# Notes on a nanobody interface with a putative ovule protein from Solanum

## The covered surface

The surface covered by the binder, a nanobody, is mixed. Tyrosine, tryptophan and isoleucine form a largely nonpolar center, an arginine and an aspartate sit side by side at one edge, and asparagines and a threonine line the other. The target is a putative ovule protein from Solanum. Nothing here was measured in the laboratory: structures and outcomes alike are computed, and whether any design really binds is unknown.

Target sequence: MVPKILSILQSFTLLYLFTATFASTEEANALLKWKATFKNQNNSLLASWTPSSNACRDWYGVICFNGRVNTLNITNSSVIGTLYDFPFSSLPFLKYLDLSMNNFSGTIPPEIGNLTNLVHLQLFNNKISGTIPPQIGH

Starting binder sequence: QVQLQESGGGLVQPGGSLRLSCAASGSISDDYDLGWYRQPPGKQREWVATILRSGRLLYADSVKGRFAISRDNAKNTVYLQMNDLKPEDTAVYYCNAMAPGSNSWGQGTQVTVSS

Structure prediction before any mutation:
């Protein structure tokens, strides 16, 4: 009886620690998937974004609060890409997003409205076209 | 929000050296990623070097082996040591400090490399 109960409690503790780690890893993996869509993969600045490093400590432009991505600022980073695959739903705590002064193109997807905690957004000096989605005000 | 002030810019001959300083108005020790950017004449601002909060140092390929970023926490100051300067290094150099919810820029200091 006691060994089985202890094993169950140990399993819940491991699951809790795993889910907390996975939540941070989920955000990092989502950003890596977005980076993989960029046209210029030889970007020295974003070379710090690797699966083997800690996103909150070792990734240029990624700043966390309480283990979650709070700020993504890659202004002036010579990125050639789009927002189509930006992980809007995987970064629920993102408050500050600055993608200015790059070569992002295409349109702003309506999924930007999924960033419900966003309080600061800068997209100037890019190649973005089209209208600002009404969902950005949510 | 920390306030930043660059100094140490000037006119230097090719092959020369300069050390830029960036003084911060408050403590910048373990809370900030610290960096240097530059804006060459007629070009967009571009990244030069960064000290991440982990202490990891990152450099643009164009400056690797010639520039060194460092910090002095006791003086709340970030440095950029620039060696073997080239005409292509001519720019306004900006200091940057990033923390959660904060992105601070200095006013810039001019570096001119000319014979």
């Amino acid at each position: 009886m006691v060994p089985k109960i202890l094993s169950i409690l140990q399993s819940f503790t491991l699951l809790y620690l795993f889910t907390a780690t996975f939540a941070s890893t989920e955000e990092a993996n989502a950003l890596l998937k977005w980076k993989a869509t960029f046209k210029n993969q030889n970007n020295s600045l974003l070379a710090s974004w690797t699966p083997s490093s800690n996103a909150c400590r070792d990734w240029y432009g990624v700043i966390c609060f309480n283990g979650r991505v709070n700020t993504l600022n890659i202004t002036n980073s010579s990125v050639i890409g789009t927002l189509y695959d930006f992980p809007f739903s995987s970064l629920p705590f993102l408050k500050y997003l600055d993608l200015s002064m790059n070569n992002f193109s295409g349109t702003i997807p309506p999924e930007i409205g999924n960033l419900t905690n966003l309080v600061h957004l800068q997209l100037f000096n890019n190649k973005i076209s089209g209208t600002i989605p009404p969902q950005i005000g949510h | 929000q920390v306030q930043l002030q660059e100094s140490g810019g000037g006119l230097v001959q090719p092959g020369g050296s300069l050390r830029l300083s960036c003084a911060a108005s408050g403590s910048i020790s373990d809370d900030y990623d610290l960096g240097w950017y530059r804006q060459p004449p007629g070009k967009q601002r571009e990244w030069v070097a960064t000290i991440l909060r982990s202490g990891r140092l990152l450099y643009a390929d164009s400056v690797k082996g010639r520039f060194a970023i460092s910090r002095d926490n006791a003086k709340n100051t970030v440095y950029l040591q620039m060696n073997d300067l080239k005409p292509e290094d001519t720019a306004v150099y900006y200091c940057n400090a990033m923390a959660p919810g904060s992105n601070s820029w200095g006013q810039g200091t001019q570096v001119t490399v000319s014979s």

In the starting model, the binder's CDR2 covered the target's charged edge: Ser54 hydrogen-bonded to Asp58, and Leu52 packed on it. CDR3 crossed the center, with Met98 against the target's Tyr60, Ile63 and Asn73. From the framework, Tyr37 hydrogen-bonded to the target's Tyr60, and Trp47 packed on its Ser44 and Leu45.

## CDR1 and CDR3 around Ile63

Trial 1 made the edit D33V + M98V + A99K to the starting design. The variant was predicted to bind worse, so the start remained the running best. Binder Asp33 and Ala99 had only grazed the target's Ile63, while Met98 packed firmly. The new contacts could not be modelled with confidence. Valine's smaller side chain may fill less of the space at 98, but the trial cannot separate the three edits.

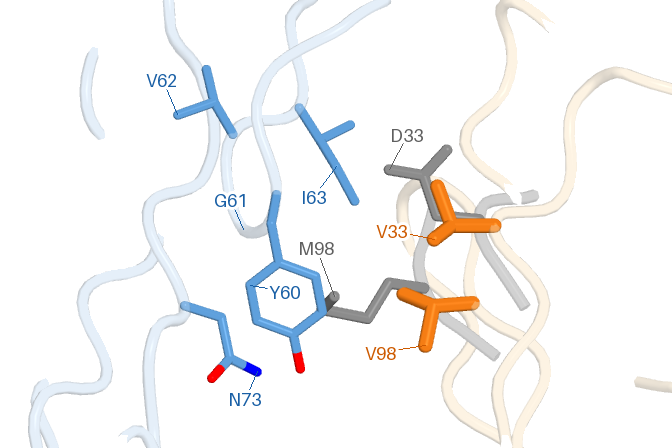
Close-up of D33V and M98V, with the old side chains in gray, the new ones in orange and the target's Tyr60, Gly61, Val62, Ile63 and Asn73 in blue. The close-ups each come from a single predicted structure, whose polar contacts are dashed; some don't hold up in repeat predictions, and the text doesn't count them.

Trial 2 made D33M alone. It was predicted to bind better and became the running best. Where Asp33 had made only slight contact with the target's Ile63, Met33 packed on Tyr60, Gly61 and Ile63. A nonpolar side chain probably suits this patch better than a charged one. The gain came despite lost packing on the target's Ser48 by the binder's Arg56 and Leu58.

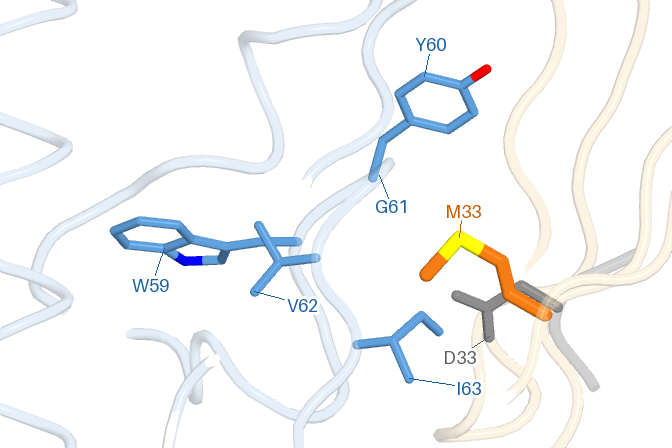
Close-up of D33M beside the target's Trp59, Tyr60, Gly61, Val62 and Ile63.

Trial 3 made M98H. The edit was expected to hurt, and the running best stood. His98 still packed on the target's Ile63 and Asn73, as Met98 had, but the backbone hydrogen bond from the binder's Gly101 to the target's Asn70 disappeared. Histidine's greater polarity may also be a poorer match for Ile63.

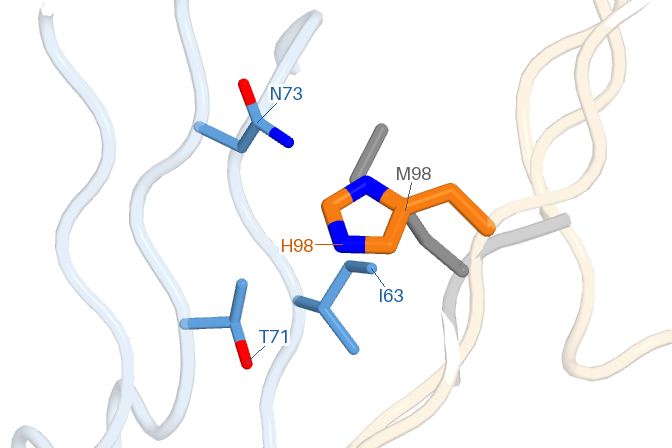
Close-up of M98H beside the target's Ile63, Thr71 and Asn73.

Trial 4 made M98W + G101T. The pair underperformed the running best in silico by a large margin and was dropped. Met98 had packed on the target's Ile63 and Asn73, and Gly101 had bonded to Asn70 through its backbone; the model gave no reliable replacement for either contact. Both new side chains are bulkier, which may have crowded CDR3, though the blame cannot be divided.

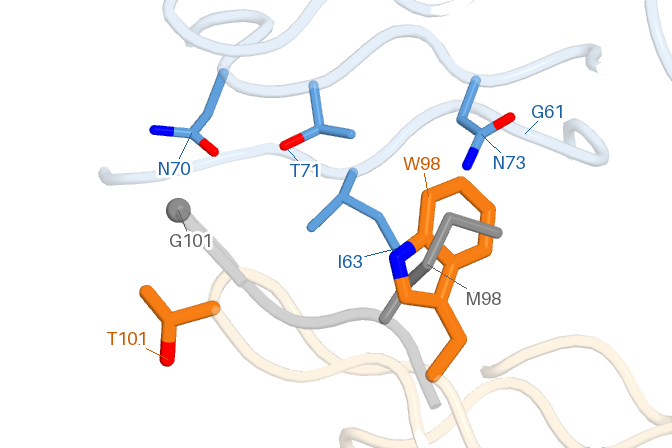
Close-up of M98W and G101T beside the target's Gly61, Ile63, Asn70, Thr71 and Asn73.

Trial 5 made M98F + G101R, again to the design carrying Met33. It was predicted to bind far worse and was not kept. The same Met98 packing and Gly101 backbone bond were at stake, and the placement of Phe98 and Arg101 was too uncertain to interpret. Added bulk is again a plausible cause, shared between two edits.

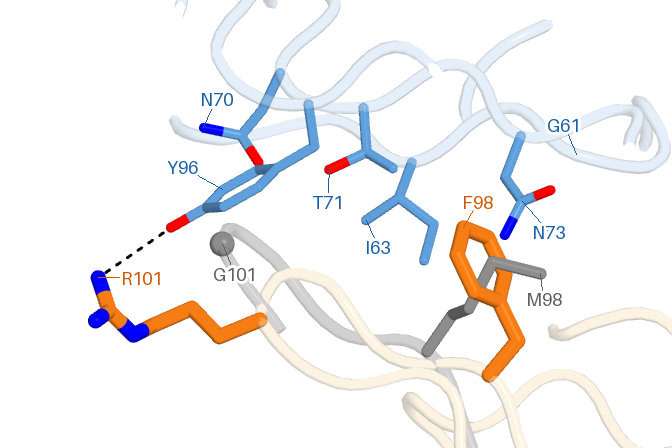
Close-up of M98F and G101R beside the target's Gly61, Ile63, Asn70, Thr71, Asn73 and Tyr96.

## CDR2 along Arg57 and Asp58

Trial 6 made R53A. Predicted binding was about the same, and the running best was retained. The binder's Arg53 had reached the backbone of the target's Cys56 and packed on Arg57 and Ile63, but it also placed like charge near Arg57. Ala53 kept backbone hydrogen bonding to Arg57, and the binder's Asp31 gained a salt bridge with that residue. Relief of the charge repulsion may have offset the lost arginine contacts.

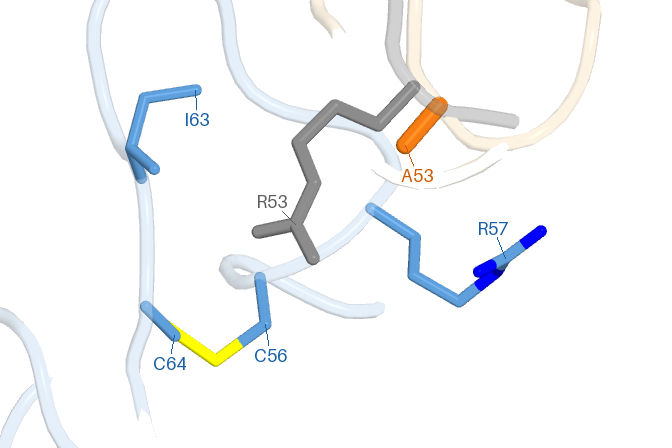
Close-up of R53A beside the target's Cys56, Arg57, Ile63 and Cys64.

Trial 7 made L52Q + L58I. This variant was predicted to bind far worse, leaving the running best in place. Leu52 had packed on the target's Asp58 and Tyr60, whereas Leu58 had only light contact with Ser48 and Tyr60. No dependable new contacts emerged. Polar glutamine may be a poor replacement for leucine against Tyr60, but L58I was never tested separately.

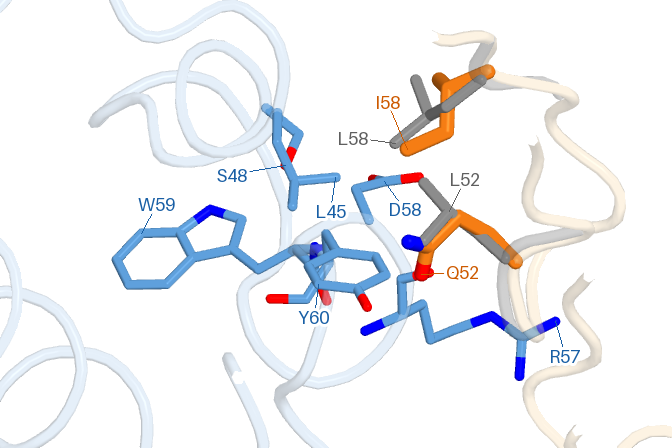
Close-up of L52Q and L58I, laid onto the earlier design's pose, beside the target's Leu45, Ser48, Arg57, Asp58, Trp59 and Tyr60.

Trial 8 made S54Q + M98S. A large loss was predicted, and the edits were not carried forward. Ser54 had hydrogen-bonded to the target's Arg57 and Asp58; Met98 had packed on Ile63 and Asn73. The variant's own contacts were unclear. Serine at 98 is small and polar, so it would be expected to cover Ile63 less well, but S54Q may have contributed too.

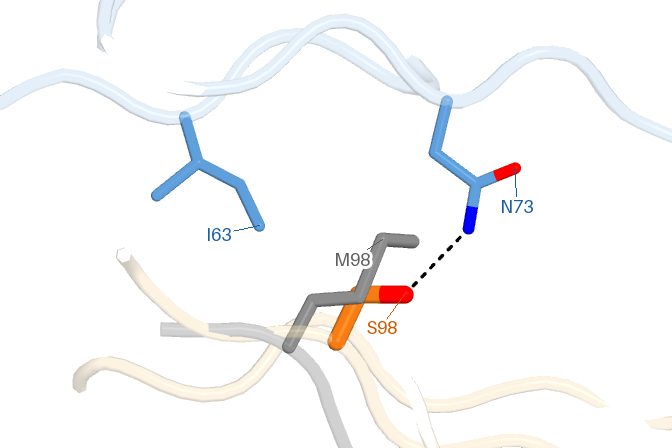
Close-up of M98S beside the target's Ile63 and Asn73.

## CDR1 on the Tyr60 patch

Trial 9 made M33F + N103T. The pair outperformed the running best in silico and replaced it. Phe33 kept Met33's packing on the target's Tyr60, Gly61 and Ile63 and added Trp59 and Val62. Thr103 formed a hydrogen bond to the target's Asn73, which Asn103 had only approached. The broader aromatic side chain probably suits this nonpolar patch, but the two edits share the credit.

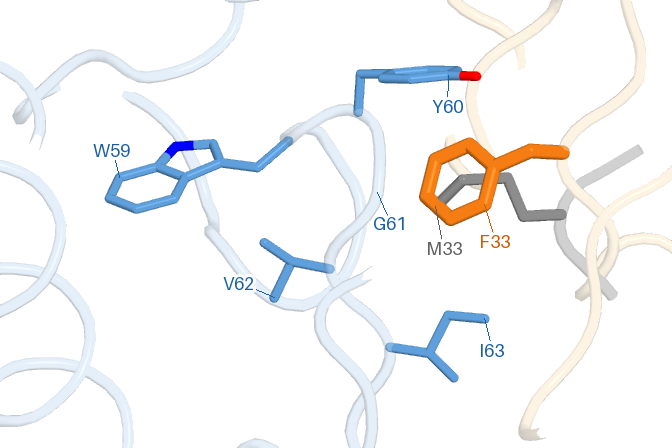
Close-up of M33F beside the target's Trp59, Tyr60, Gly61, Val62 and Ile63.

Trial 10 made D31S + R53S + A99G to the design with Phe33 and Thr103. It was predicted to bind worse, so that design stayed. Ser53 kept backbone bonds to the target's Arg57 but lost Arg53's packing on Arg57 and Ile63. Elsewhere, the binder's Phe33 lost Gly61 and its Pro100 lost Tyr96. Reduced packing may explain the result, though no single edit can be blamed.

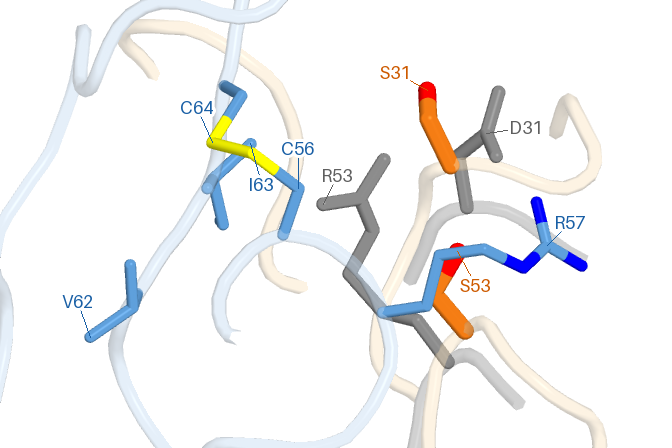
Close-up of D31S and R53S beside the target's Cys56, Arg57, Val62, Ile63 and Cys64.

Trial 11 made A99S. The effect was predicted to be negligible, and the running best was unchanged. Both Ala99 and Ser99 only skimmed the target's Ile63. A small side chain replaced another small one with little contact to lose, which fits the result.

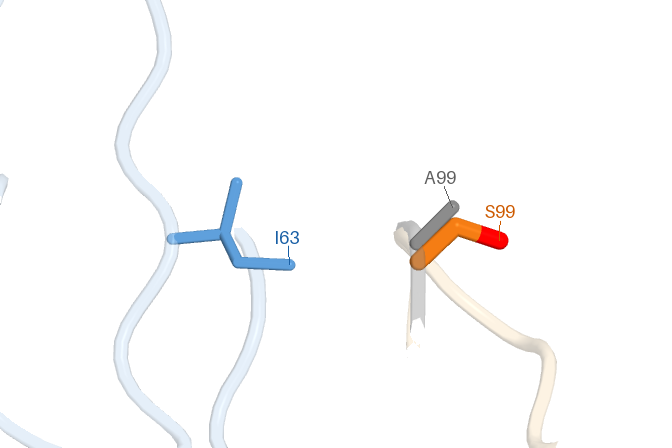
Close-up of A99S beside the target's Ile63.

Trial 12 made R53T + Y59F. The combination was expected to hurt and was set aside. Thr53 hydrogen-bonded to the backbone of the target's Arg57 but gave up Arg53's bond to Cys56 and its packing on Arg57 and Ile63. Phe59 lost Tyr59's slight contact with the target's Ser44. Threonine's shorter side chain may not replace the arginine packing, but the edits were not separated.

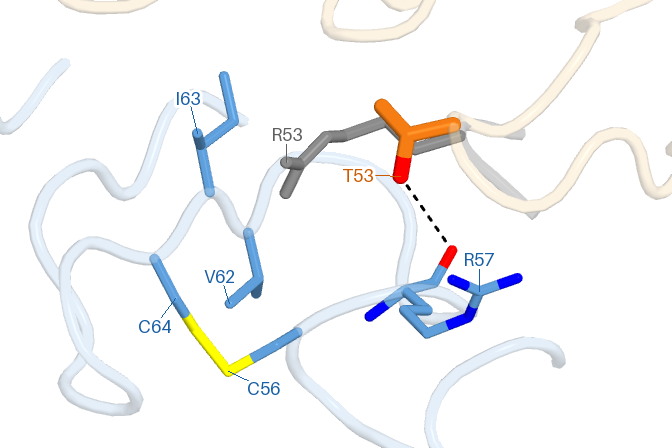
Close-up of R53T beside the target's Cys56, Arg57, Val62, Ile63 and Cys64.

Trial 13 made F33L + G101S + T103D. It was predicted to bind far worse, and the running best held. At stake were Phe33's broad packing around the target's Tyr60 and Thr103's hydrogen bond to Asn73; neither could be traced reliably in the variant. Leucine lacks phenylalanine's aromatic ring, one possible reason among three edits.

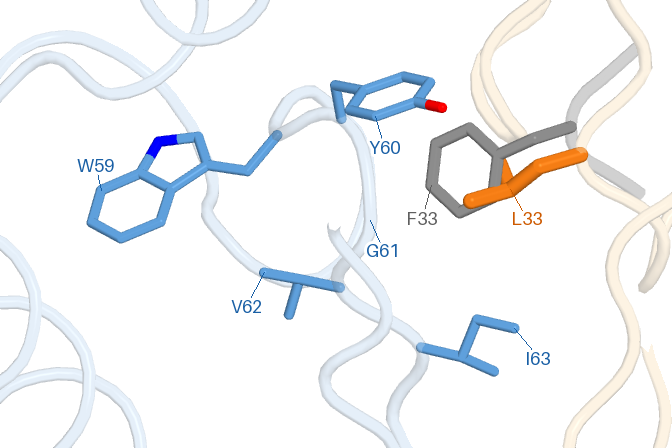
Close-up of F33L beside the target's Trp59, Tyr60, Gly61, Val62 and Ile63.

## CDR2 and CDR3 on either side of Tyr60

Trial 14 made L52F + M98L + A99S. It was predicted to bind better and became the running best. Phe52 kept Leu52's packing on the target's Asp58 and Tyr60 and added Trp59, while Leu98 held Met98's place on Tyr60 and Asn73. The binder's Arg56 gained a bond to the backbone of Asp58, even as Arg53 lost its contacts with Cys56 and Ile63. An added aromatic surface at 52 is a likely help; A99S alone had been neutral, but L52F and M98L remain unseparated.

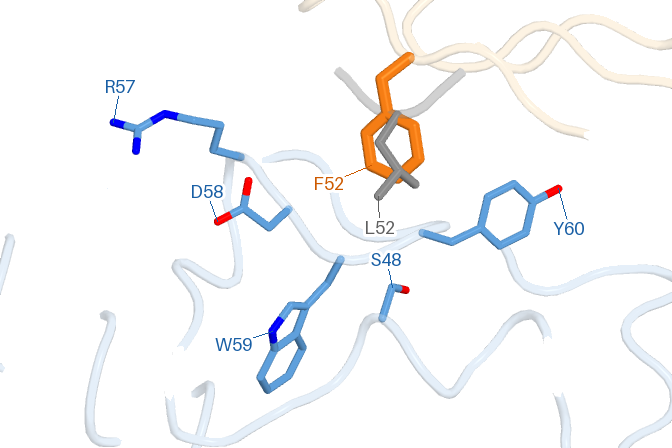
Close-up of L52F beside the target's Ser48, Arg57, Asp58, Trp59 and Tyr60.

Trial 15 made F33L + L58V + G101F to the design with Phe52, Leu98 and Ser99. It underperformed that design by a wide margin in silico and was rejected. Phe33 had packed on the target's Tyr60, Gly61 and Ile63, while Leu58 and Gly101 had made only light contacts. The replacements had no trustworthy placement. The loss of an aromatic side chain at 33 may matter here, alongside the added bulk at 101.

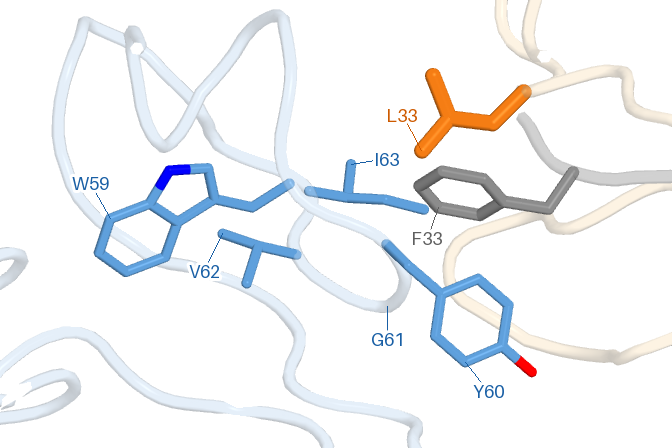
Close-up of F33L beside the target's Trp59, Tyr60, Gly61, Val62 and Ile63.

Trial 16 made R56N + L98R. The variant was predicted to bind far worse, and the running best was kept. Asn56 retained a hydrogen bond to the target's Asp58 but lost Arg56's salt bridge. Arg98 packed on Tyr60 and gained hydrogen bonds to Tyr60, Asn73 and the backbone of Thr75, so the contacts alone do not explain so large a drop. Losing the charge pairing at Asp58 may be part of it.

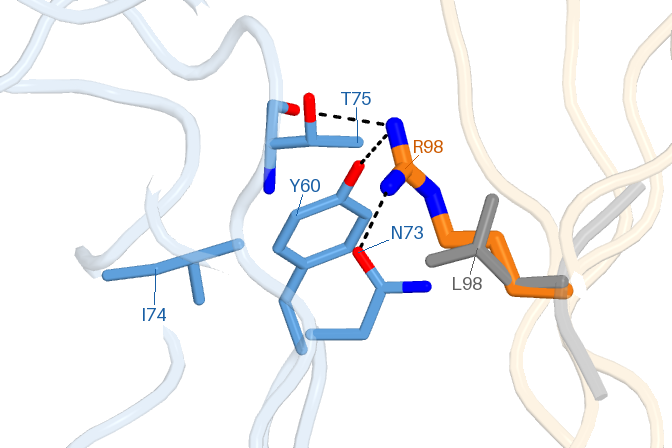
Close-up of L98R beside the target's Tyr60, Asn73, Ile74 and Thr75.

The overall best was therefore the design from trial 14, which differs from the start by D33F + L52F + M98L + A99S + N103T. It was predicted to bind far better than the start.

Final binder sequence: QVQLQESGGGLVQPGGSLRLSCAASGSISDDYFLGWYRQPPGKQREWVATIFRSGRLLYADSVKGRFAISRDNAKNTVYLQMNDLKPEDTAVYYCNALSPGSTSWGQGTQVTVSS

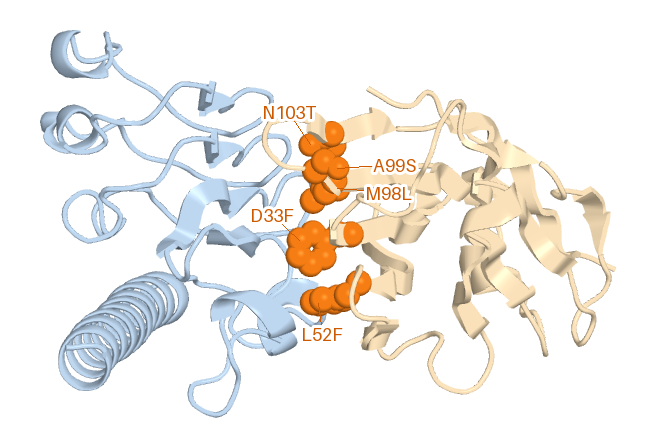
The whole final complex, with the target in pale blue, the binder in pale orange and the side chains that differ from the start as orange spheres.

## What this target wants from a binder

The predictions favor a nonpolar, preferably aromatic side chain at binder position 33, facing the target's Tyr60, Gly61 and Ile63. Methionine helped there on its own; phenylalanine came with a further gain, though alongside N103T. Leucine appeared only in combinations that fared far worse.

Position 52 also appears to favor a nonpolar residue, with phenylalanine reaching the target's Asp58, Trp59 and Tyr60. At 98, methionine and leucine are the safer choices. Histidine hurt by itself, while valine, serine, arginine and the larger aromatics all appeared in losing combinations.

Near the target's charged edge, Arg56 is worth keeping for its salt bridge with Asp58, although its replacement was tested only together with L98R. Arg53 looks more dispensable, since alanine there was neutral in an earlier design. Threonine at 103 offers a hydrogen bond to the target's Asn73. Position 99 tolerates alanine or serine.

The predictions advise against larger side chains at Gly101: every replacement tried there accompanied a large loss, though none was tested alone. Tyr37 and Trp47 were never edited, and their contacts with the target's Tyr60 and with Ser44 and Leu45 are reasons to leave them in place.